# Fitting an antibody to a molybdopterin synthase sulfur carrier

A surface that mixes charged, polar and greasy side chains sets a binder conflicting tasks. Covering hydrophobic groups is generally favorable, but every polar group buried along with them loses water and needs a new partner. Our site, on the molybdopterin synthase sulfur carrier subunit of an unclassified Flavihumibacter, is such a surface, spanning helices, strands and a glycine-rich tail.

Every structure and outcome here is computed, and no binding has been measured.

Target sequence: MNEQELQIQVFGQLTEVIGKTNINLPYTGTTGQFKTALLQAYPALANNRFVIAVDKQVLQEDGVILPGAKIALLPPFSGG

Starting antibody Fv: VH: EVQLLESGPELVRLGASVKVSCKASGYTFDDHDSYWVKQSHGKSLEWIGYITPELGVQSYNQKFKGKATLTVDKSSSTAFMHLNSLTSEDSAVYYCARRAVDDDDGTPFFYWGQGTSVTVSS VL: DIVMTQAAPSVPVTPGESVSISCRSSKSLVYFGGPALLYWFLQRPGQSPQLLIYRVSNRASGVPDRFSGSGSGTAFTLRISKVEAEDVGVYYCMQGTYVPYTFGGGTKLDVK

Folding the sequences together gives this model.
Amino acid sequence: MNEQELQIQVFGQLTEVIGKTNINLPYTGTTGQFKTALLQAYPALANNRFVIAVDKQVLQEDGVILPGAKIALLPPFSGG
Amino acid sequence: EVQLLESGPELVRLGASVKVSCKASGYTFDDHDSYWVKQSHGKSLEWIGYITPELGVQSYNQKFKGKATLTVDKSSSTAFMHLNSLTSEDSAVYYCARRAVDDDDGTPFFYWGQGTSVTVSS
Amino acid sequence: DIVMTQAAPSVPVTPGESVSISCRSSKSLVYFGGPALLYWFLQRPGQSPQLLIYRVSNRASGVPDRFSGSGSGTAFTLRISKVEAEDVGVYYCMQGTYVPYTFGGGTKLDVK
């Protein structure tokens, strides 16, 4: 069975920070677990100047990520 | 070849509305934000906001909240900016833009439409 | 919002001379663990902006090596050596570290 992966679109200045417009990470079931894995893979994001959207919804708190969810990394909506 | 083609010049009355379009070609429209920028005659550029076509997430410069509304039509690869309640201060050239990076080395690219002149008359 | 200041609204120059254009930000543009996301654009008369310099000092594709950028944190300089007549236009700095992205007021290079 193929390992499930999250496909992540990257927007704004984050594309220059990460160096890519699309990235993949192994599946994680919550945004907290996802954030931990993301920061391990891309330490330049450690200052938390990004927001996570799951299935077109920007999440303000830890939430559930279902298999097959579409993930986006967006710049913060203000000043950062 | 990436191209952003904006709609043509607009002459509009005070208090009216206008909708500027930006048709994209040469890239996967859904994968990238569409940005909008205002340039008043001979003046600096002001970032208005962006919209993510796939997600429908909008982000606005606070100065333009309530003035501008950004939408997309994914089937036509076209971004739109709607300006309401026009005043003379809204007379400007409006650009759509897109940023991208080279996935090999992170080199950024910025692509700009040709600009849409909006003139608000009494 | 981050204020980007270009103190000189215009600079006259004769072809063959060198010129420097300054830009200052109200806040450090250094993104965590990386360089500042500071860009220079040229807008020639009647045209859309074109990217010249990214991340302070890197030339965009196709930009001649007479253009160079320098600076750190909050103070930045675009240098144009051996100015040519085709360099006429308005030069803008832009910060891309904080949303909303903000531009300097522009410096018109008046090539005589």

Numbering runs sequentially along each chain. Antibody residues are labeled heavy or light, and the others belong to the target. Each mutant is made from the incumbent, the best design so far, and compared with it.

## 1. Heavy position 101

The substitution is V to L at heavy position 101, in CDR-H3, where the valine rests against target T15, E16 and K20.

The mutant comes out ahead in the prediction and becomes the incumbent. Leucine keeps those neighbors and also reaches G19 and T21. Its extra length probably lets it cover more of the surface where the target's helix turns into a loop.

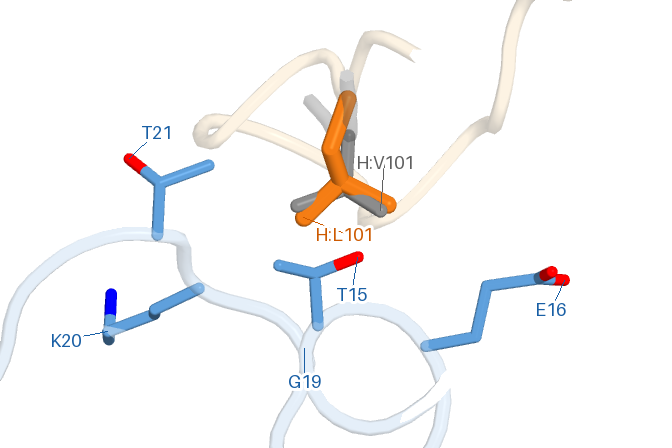
Heavy V to L at position 101 beside target T15, E16, G19, K20 and T21, with the old side chain gray, the new one orange and the target's residues blue. Only one of the repeated predictions is pictured each time, with dashes for its possible hydrogen bonds; the discussion ignores those that don't recur across predictions.

## 2. Heavy 33 and light 98

This mutant pairs D to E at heavy position 33 with Y to E at light position 98. The CDR-H1 aspartate touches target F11 and hydrogen-bonds to the G12 backbone, while the CDR-L3 tyrosine leans on R49.

The pair is a predicted gain, and both are carried forward. Heavy E33 keeps the aspartate's contacts, light E98 only grazes Q13, and the heavy D31 backbone gains a hydrogen bond to Q9. These contacts give no clear explanation, and neither substitution can be credited alone.

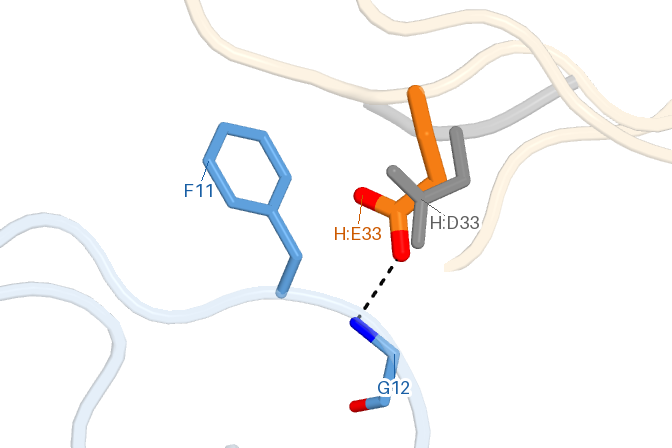
Heavy D to E at position 33, with target F11 and G12.

## 3. Heavy position 103

Here the change is D to H at heavy position 103. This CDR-H3 aspartate lies against target K20 and hydrogen-bonds to both the backbone and side chain of T21.

The mutant ranks worse, so aspartate stays. Histidine finds no lasting partner on the target. A compact carboxylate can accept hydrogen bonds from closely spaced donors, an arrangement the bulkier ring apparently cannot reproduce.

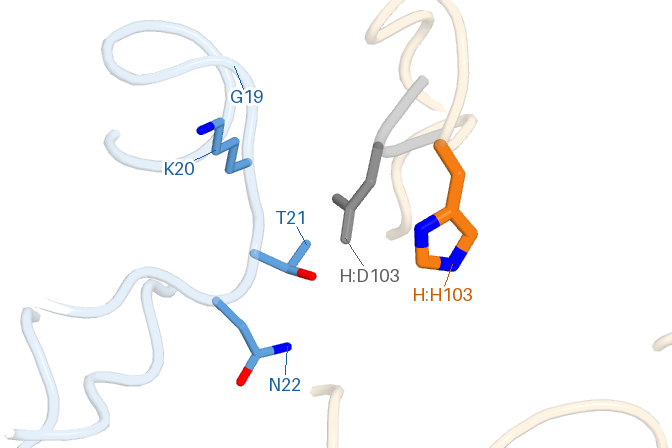
Heavy D to H at position 103, near target G19, K20, T21 and N22.

## 4. Heavy 99 and light 101

R to K at heavy position 99 accompanies Y to L at light position 101. The CDR-H3 arginine touches target G12 and forms a salt bridge with E16. The CDR-L3 tyrosine lies against Q13, hydrogen-bonding to its side chain and backbone.

The result is a large predicted loss. Lysine preserves the salt bridge, but leucine drops out of the interface. Losing the tyrosine's hold on Q13 is a plausible cause, though the lysine may contribute.

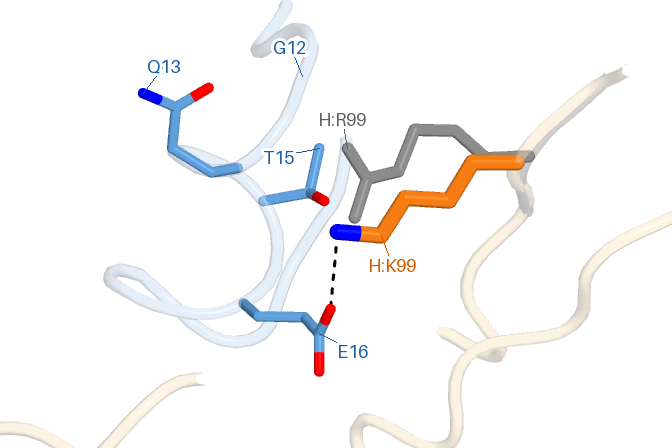
Heavy R to K at position 99, with target G12, Q13, T15 and E16.

## 5. Heavy 108, light 35 and light 99

The substitutions are P to L at heavy position 108, P to T at light position 35 and V to L at light position 99. The heavy proline touches target E16, the light proline has no regular partner, and the valine skims Q13, P75, P76 and S78.

The combination is predicted to be advantageous and becomes the incumbent. Heavy L108 stays against E16, light T35 remains off the target, and light L99 settles onto P75. Heavy S59 and Y60 also gain hydrogen bonds to S78. A closer fit to the tail may be responsible, but the individual effects cannot be separated.

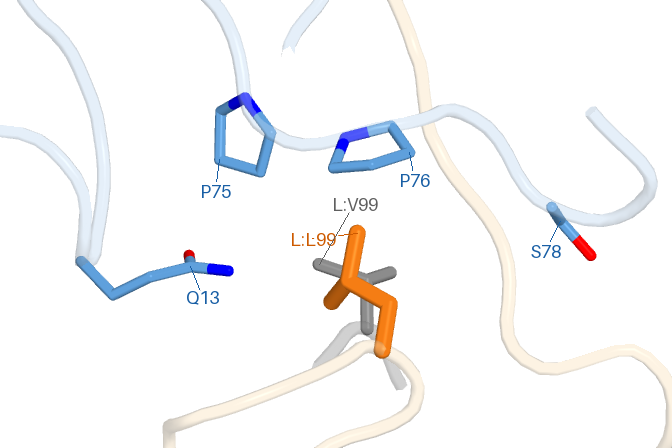
Light V to L at position 99, with target Q13, P75, P76 and S78.

## 6. Light position 96

Next is G to E at light position 96, a CDR-L3 glycine that only brushes target Q13.

The mutant falls far behind in the prediction. The new carboxylate sits close to target E16, so repulsion between like charges is the likely problem. Crowding in a space that held no side chain could add to it.

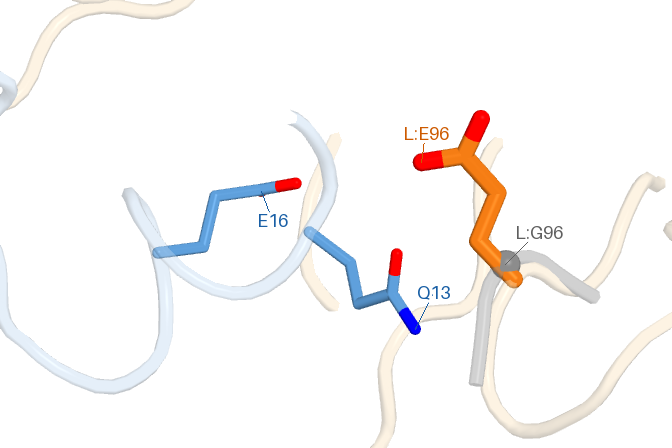
Light G to E at position 96, beside target Q13 and E16.

## 7. Heavy 108, light 37 and light 39

This mutant combines L to E at heavy position 108, L to F at light position 37 and Y to I at light position 39. All three original residues touch target E16. Light L37 also meets Q13, and light Y39 hydrogen-bonds to E16.

It ranks far worse, and the modelled complex is too uncertain to yield new contacts. Adding an acid near E16 while removing a hydrogen-bond donor could well be unfavorable, but that is chemical inference alone.

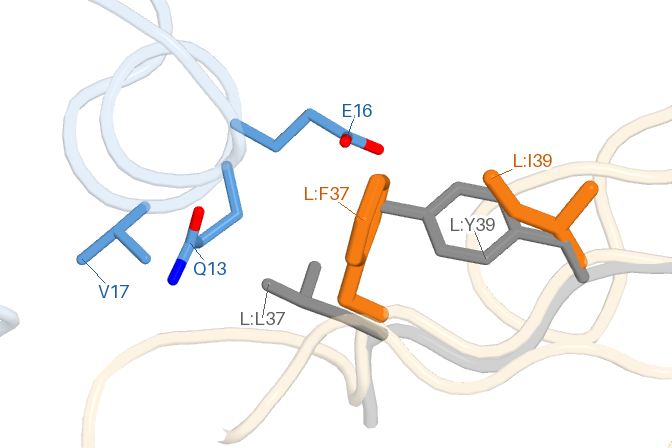
Light L to F at position 37 and Y to I at position 39, laid onto the earlier design's pose beside target Q13, E16 and V17.

## 8. Heavy 52 and light 31

T to I at heavy position 52 comes with Y to R at light position 31. The CDR-H2 threonine rests on target F11, and the CDR-L1 tyrosine lightly touches A44 and N48.

The pair is predicted to be tolerated, with no advantage, and the incumbent stands. Isoleucine still meets F11, while arginine only grazes N47. Each seems to do about the same job as its predecessor.

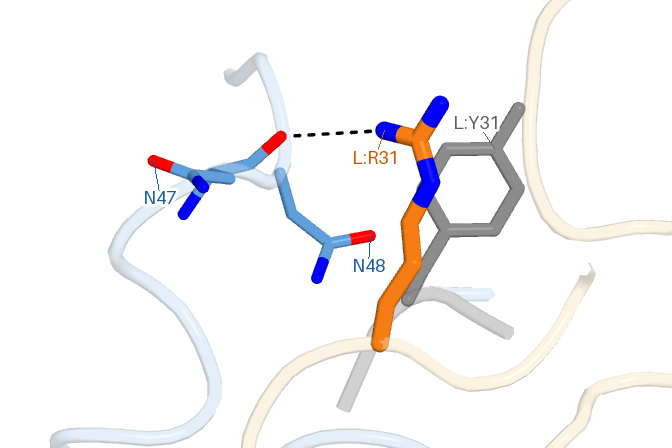
Light Y to R at position 31, near target N47 and N48.

## 9. Heavy positions 101 and 108

Both substitutions are in CDR-H3: L to Q at heavy position 101 and L to R at heavy position 108. The first leucine covers target T15, G19 and K20, and the second touches E16.

Together they are expected to hurt badly. Yet glutamine hydrogen-bonds to T15 and the G19 backbone, and arginine forms a salt bridge with E16. Elsewhere, heavy E54 trades its salt bridge with K56 for one with K70. The new polar contacts may not repay the cost of shedding water, especially as E16 already has positive partners.

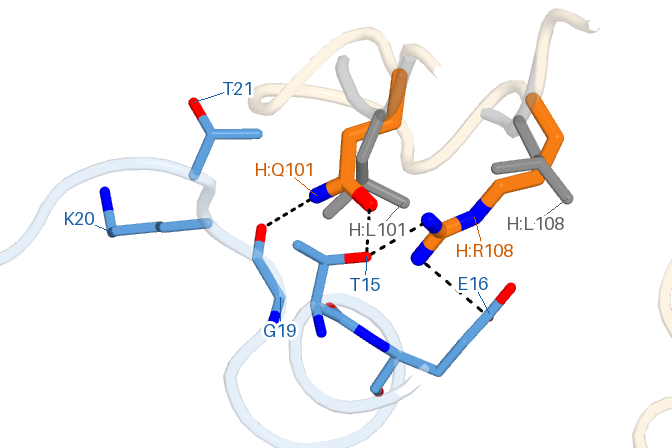
Heavy L to Q at position 101 and L to R at position 108, with target T15, E16, G19, K20 and T21.

## 10. Heavy position 32

The change is H to R at heavy position 32, in CDR-H1, where histidine makes only glancing contact with target F11.

The prediction is essentially level, and histidine stays. Arginine lies against F11 and T21 and hydrogen-bonds to the V10 backbone. Why this brings no gain is unclear, although the heavy S59 bond to S78 disappears.

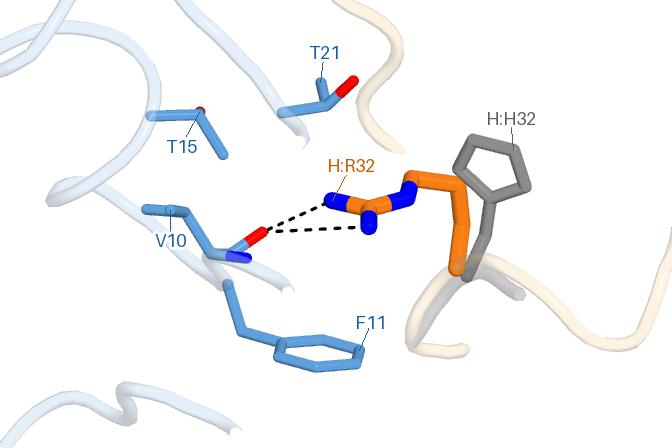
Heavy H to R at position 32, with target V10, F11, T15 and T21.

## 11. Heavy position 57

This mutant has V to M at heavy position 57. The CDR-H2 valine nestles against target L74 and F77.

It ranks about the same and is not kept. Methionine contacts A53 and V58 instead, apparently exchanging one hydrophobic resting place for a comparable one.

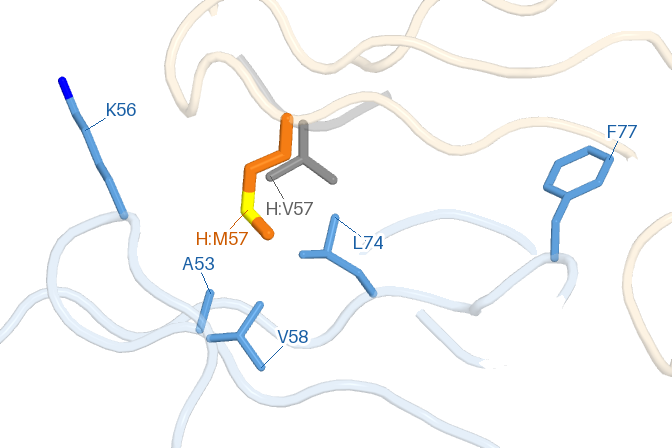
Heavy V to M at position 57, among target A53, K56, V58, L74 and F77.

## 12. Heavy positions 58 and 99

Q to T at heavy position 58 joins R to S at heavy position 99. The glutamine skims target F77, while the arginine lies against G12 and Q13 and pairs with the charge of E16.

The mutant is predicted to be very damaging. Threonine skims F77 as before, but serine, short and uncharged, loses touch with the target. The missing arginine is the likelier cause. The earlier lysine mutant also fared poorly, so charge alone may not suffice, though neither mutant isolates this position.

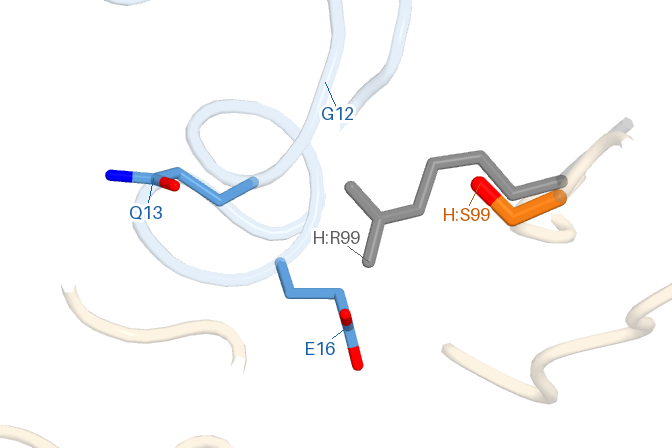
Heavy R to S at position 99, with target G12, Q13 and E16.

## 13. Heavy position 108

The substitution is L to F at heavy position 108, where leucine lies against target E16.

The prediction hardly moves, and leucine is retained. Phenylalanine touches the same glutamate, suggesting that there is room for a larger nonpolar side chain but little more for it to cover.

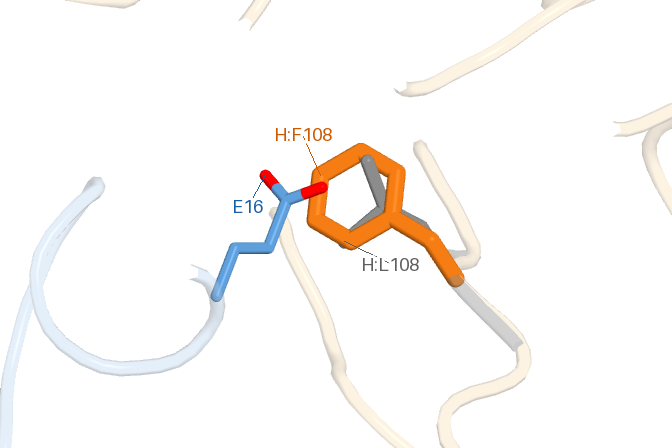
Heavy L to F at position 108, beside target E16.

## 14. Heavy 50, light 39 and light 55

This mutant carries Y to L at heavy position 50, Y to N at light position 39 and R to Q at light position 55. The CDR-H2 tyrosine rests on target P75 and hydrogen-bonds to its backbone. Light Y39 donates a hydrogen bond to E16, and light R55, in CDR-L2, forms a salt bridge with it.

The design comes out far behind in the prediction. Leucine and asparagine both lose contact with the target, while glutamine offers E16 only a neutral hydrogen bond. The likely cost is weaker support for both E16 and P75.

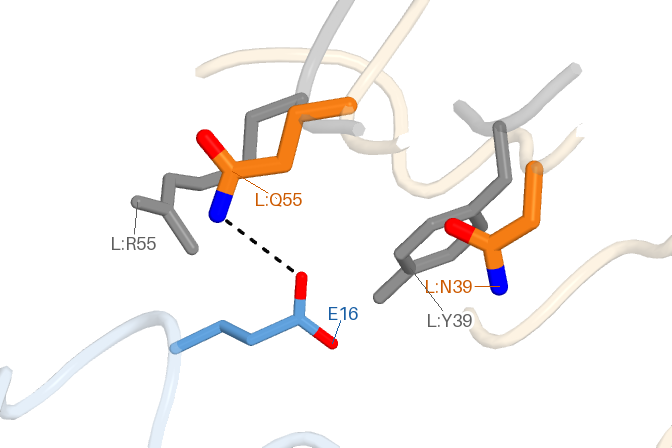
Light R to Q at position 55 and Y to N at position 39, with target E16.

## 15. Heavy 50, light 39 and light 55 again

Now the substitutions are Y to F at heavy position 50, Y to N at light position 39 and R to K at light position 55. The original residues are the same ones that hold target P75 and E16.

This too is a large predicted loss. Phenylalanine keeps the P75 contact but has no hydroxyl for the hydrogen bond. Asparagine scarcely reaches E16, and lysine bonds to the E16 backbone without forming a salt bridge. Keeping the ring and the charge is not enough here. The shared asparagine is a suspect, but both mutants also lose the same salt bridge and P75 hydrogen bond.

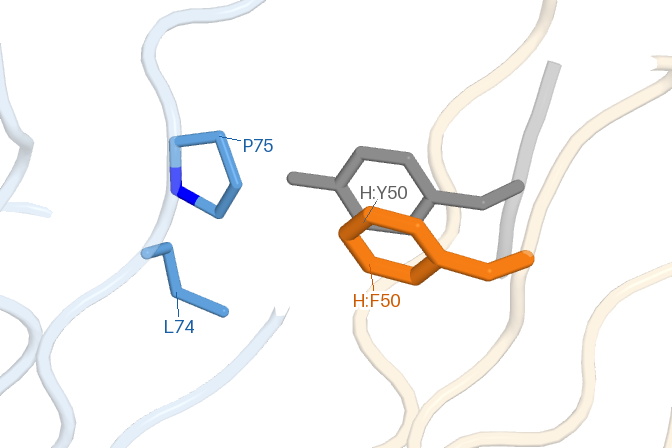
Heavy Y to F at position 50, with target L74 and P75.

## 16. Heavy position 54

The change is E to D at heavy position 54, in CDR-H2. The glutamate lies along target K56 and forms a salt bridge with it.

The shorter acid is predicted to be tolerated but no better, so glutamate stays. Aspartate gives up the packing and keeps the salt bridge, suggesting that charge matters more than length here.

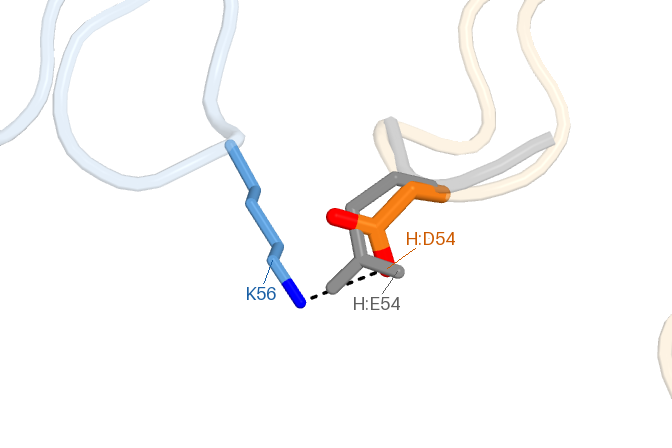
Heavy E to D at position 54, beside target K56.

## 17. Light position 97

This mutant has T to F at light position 97, a CDR-L3 threonine in faint contact with target Q13.

It ranks better and becomes the incumbent. Phenylalanine lies against N48, and its backbone hydrogen-bonds to Q13 and N48. Heavy Y50 and N61 also gain contact with F77, although heavy S59 and Y60 lose their bonds to S78. The ring probably fills unused space and helps seat the loop.

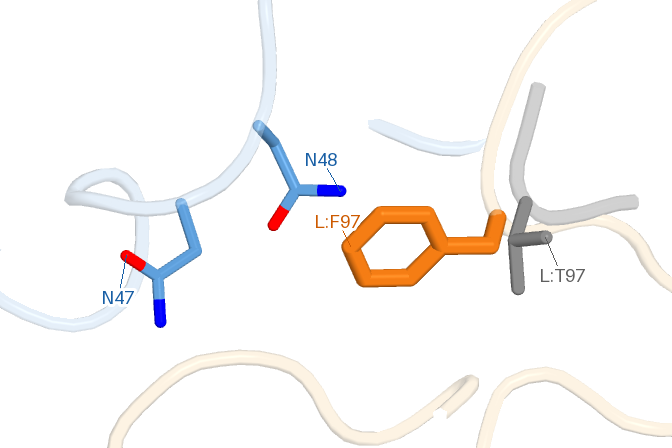
Light T to F at position 97, with target N47 and N48.

## What this target wants

The best design is the mutant from step 17, which ranks far better than the start and has a confidently predicted interface. It carries heavy E33, L101 and L108, and light T35, F97, E98 and L99.

Final sequence: VH: EVQLLESGPELVRLGASVKVSCKASGYTFDDHESYWVKQSHGKSLEWIGYITPELGVQSYNQKFKGKATLTVDKSSSTAFMHLNSLTSEDSAVYYCARRALDDDDGTLFFYWGQGTSVTVSS VL: DIVMTQAAPSVPVTPGESVSISCRSSKSLVYFGGTALLYWFLQRPGQSPQLLIYRVSNRASGVPDRFSGSGSGTAFTLRISKVEAEDVGVYYCMQGFELPYTFGGGTKLDVK

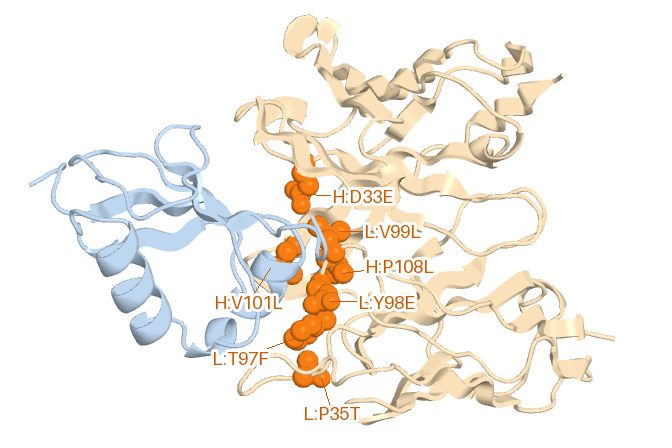
The whole final complex, with the target pale blue, the binder pale orange and the side chains that differ from the start as orange spheres.

The predictions favor keeping a polar core around target E16 and Q13. Heavy R99 and light R55 supply salt bridges to E16, light Y39 adds a hydrogen bond, and light Y101 holds Q13. Heavy Y50 bonds to the P75 backbone. These residues were changed only in combinations, so the evidence supports them as a group.

Around that core, the predictions favor nonpolar bulk: leucine at heavy 101, phenylalanine at light 97, leucine or phenylalanine at heavy 108 and, less certainly, leucine at light 99 against the tail. They also favor aspartate at heavy 103 for target T21, and accept either acid at heavy 54 for K56. Heavy 32, 52 and 57 and light 31 appear more permissive.

They disfavor placing an acid beside E16, stripping away its hydrogen-bond partners, or making both CDR-H3 leucines polar, even when that creates new bonds to the target.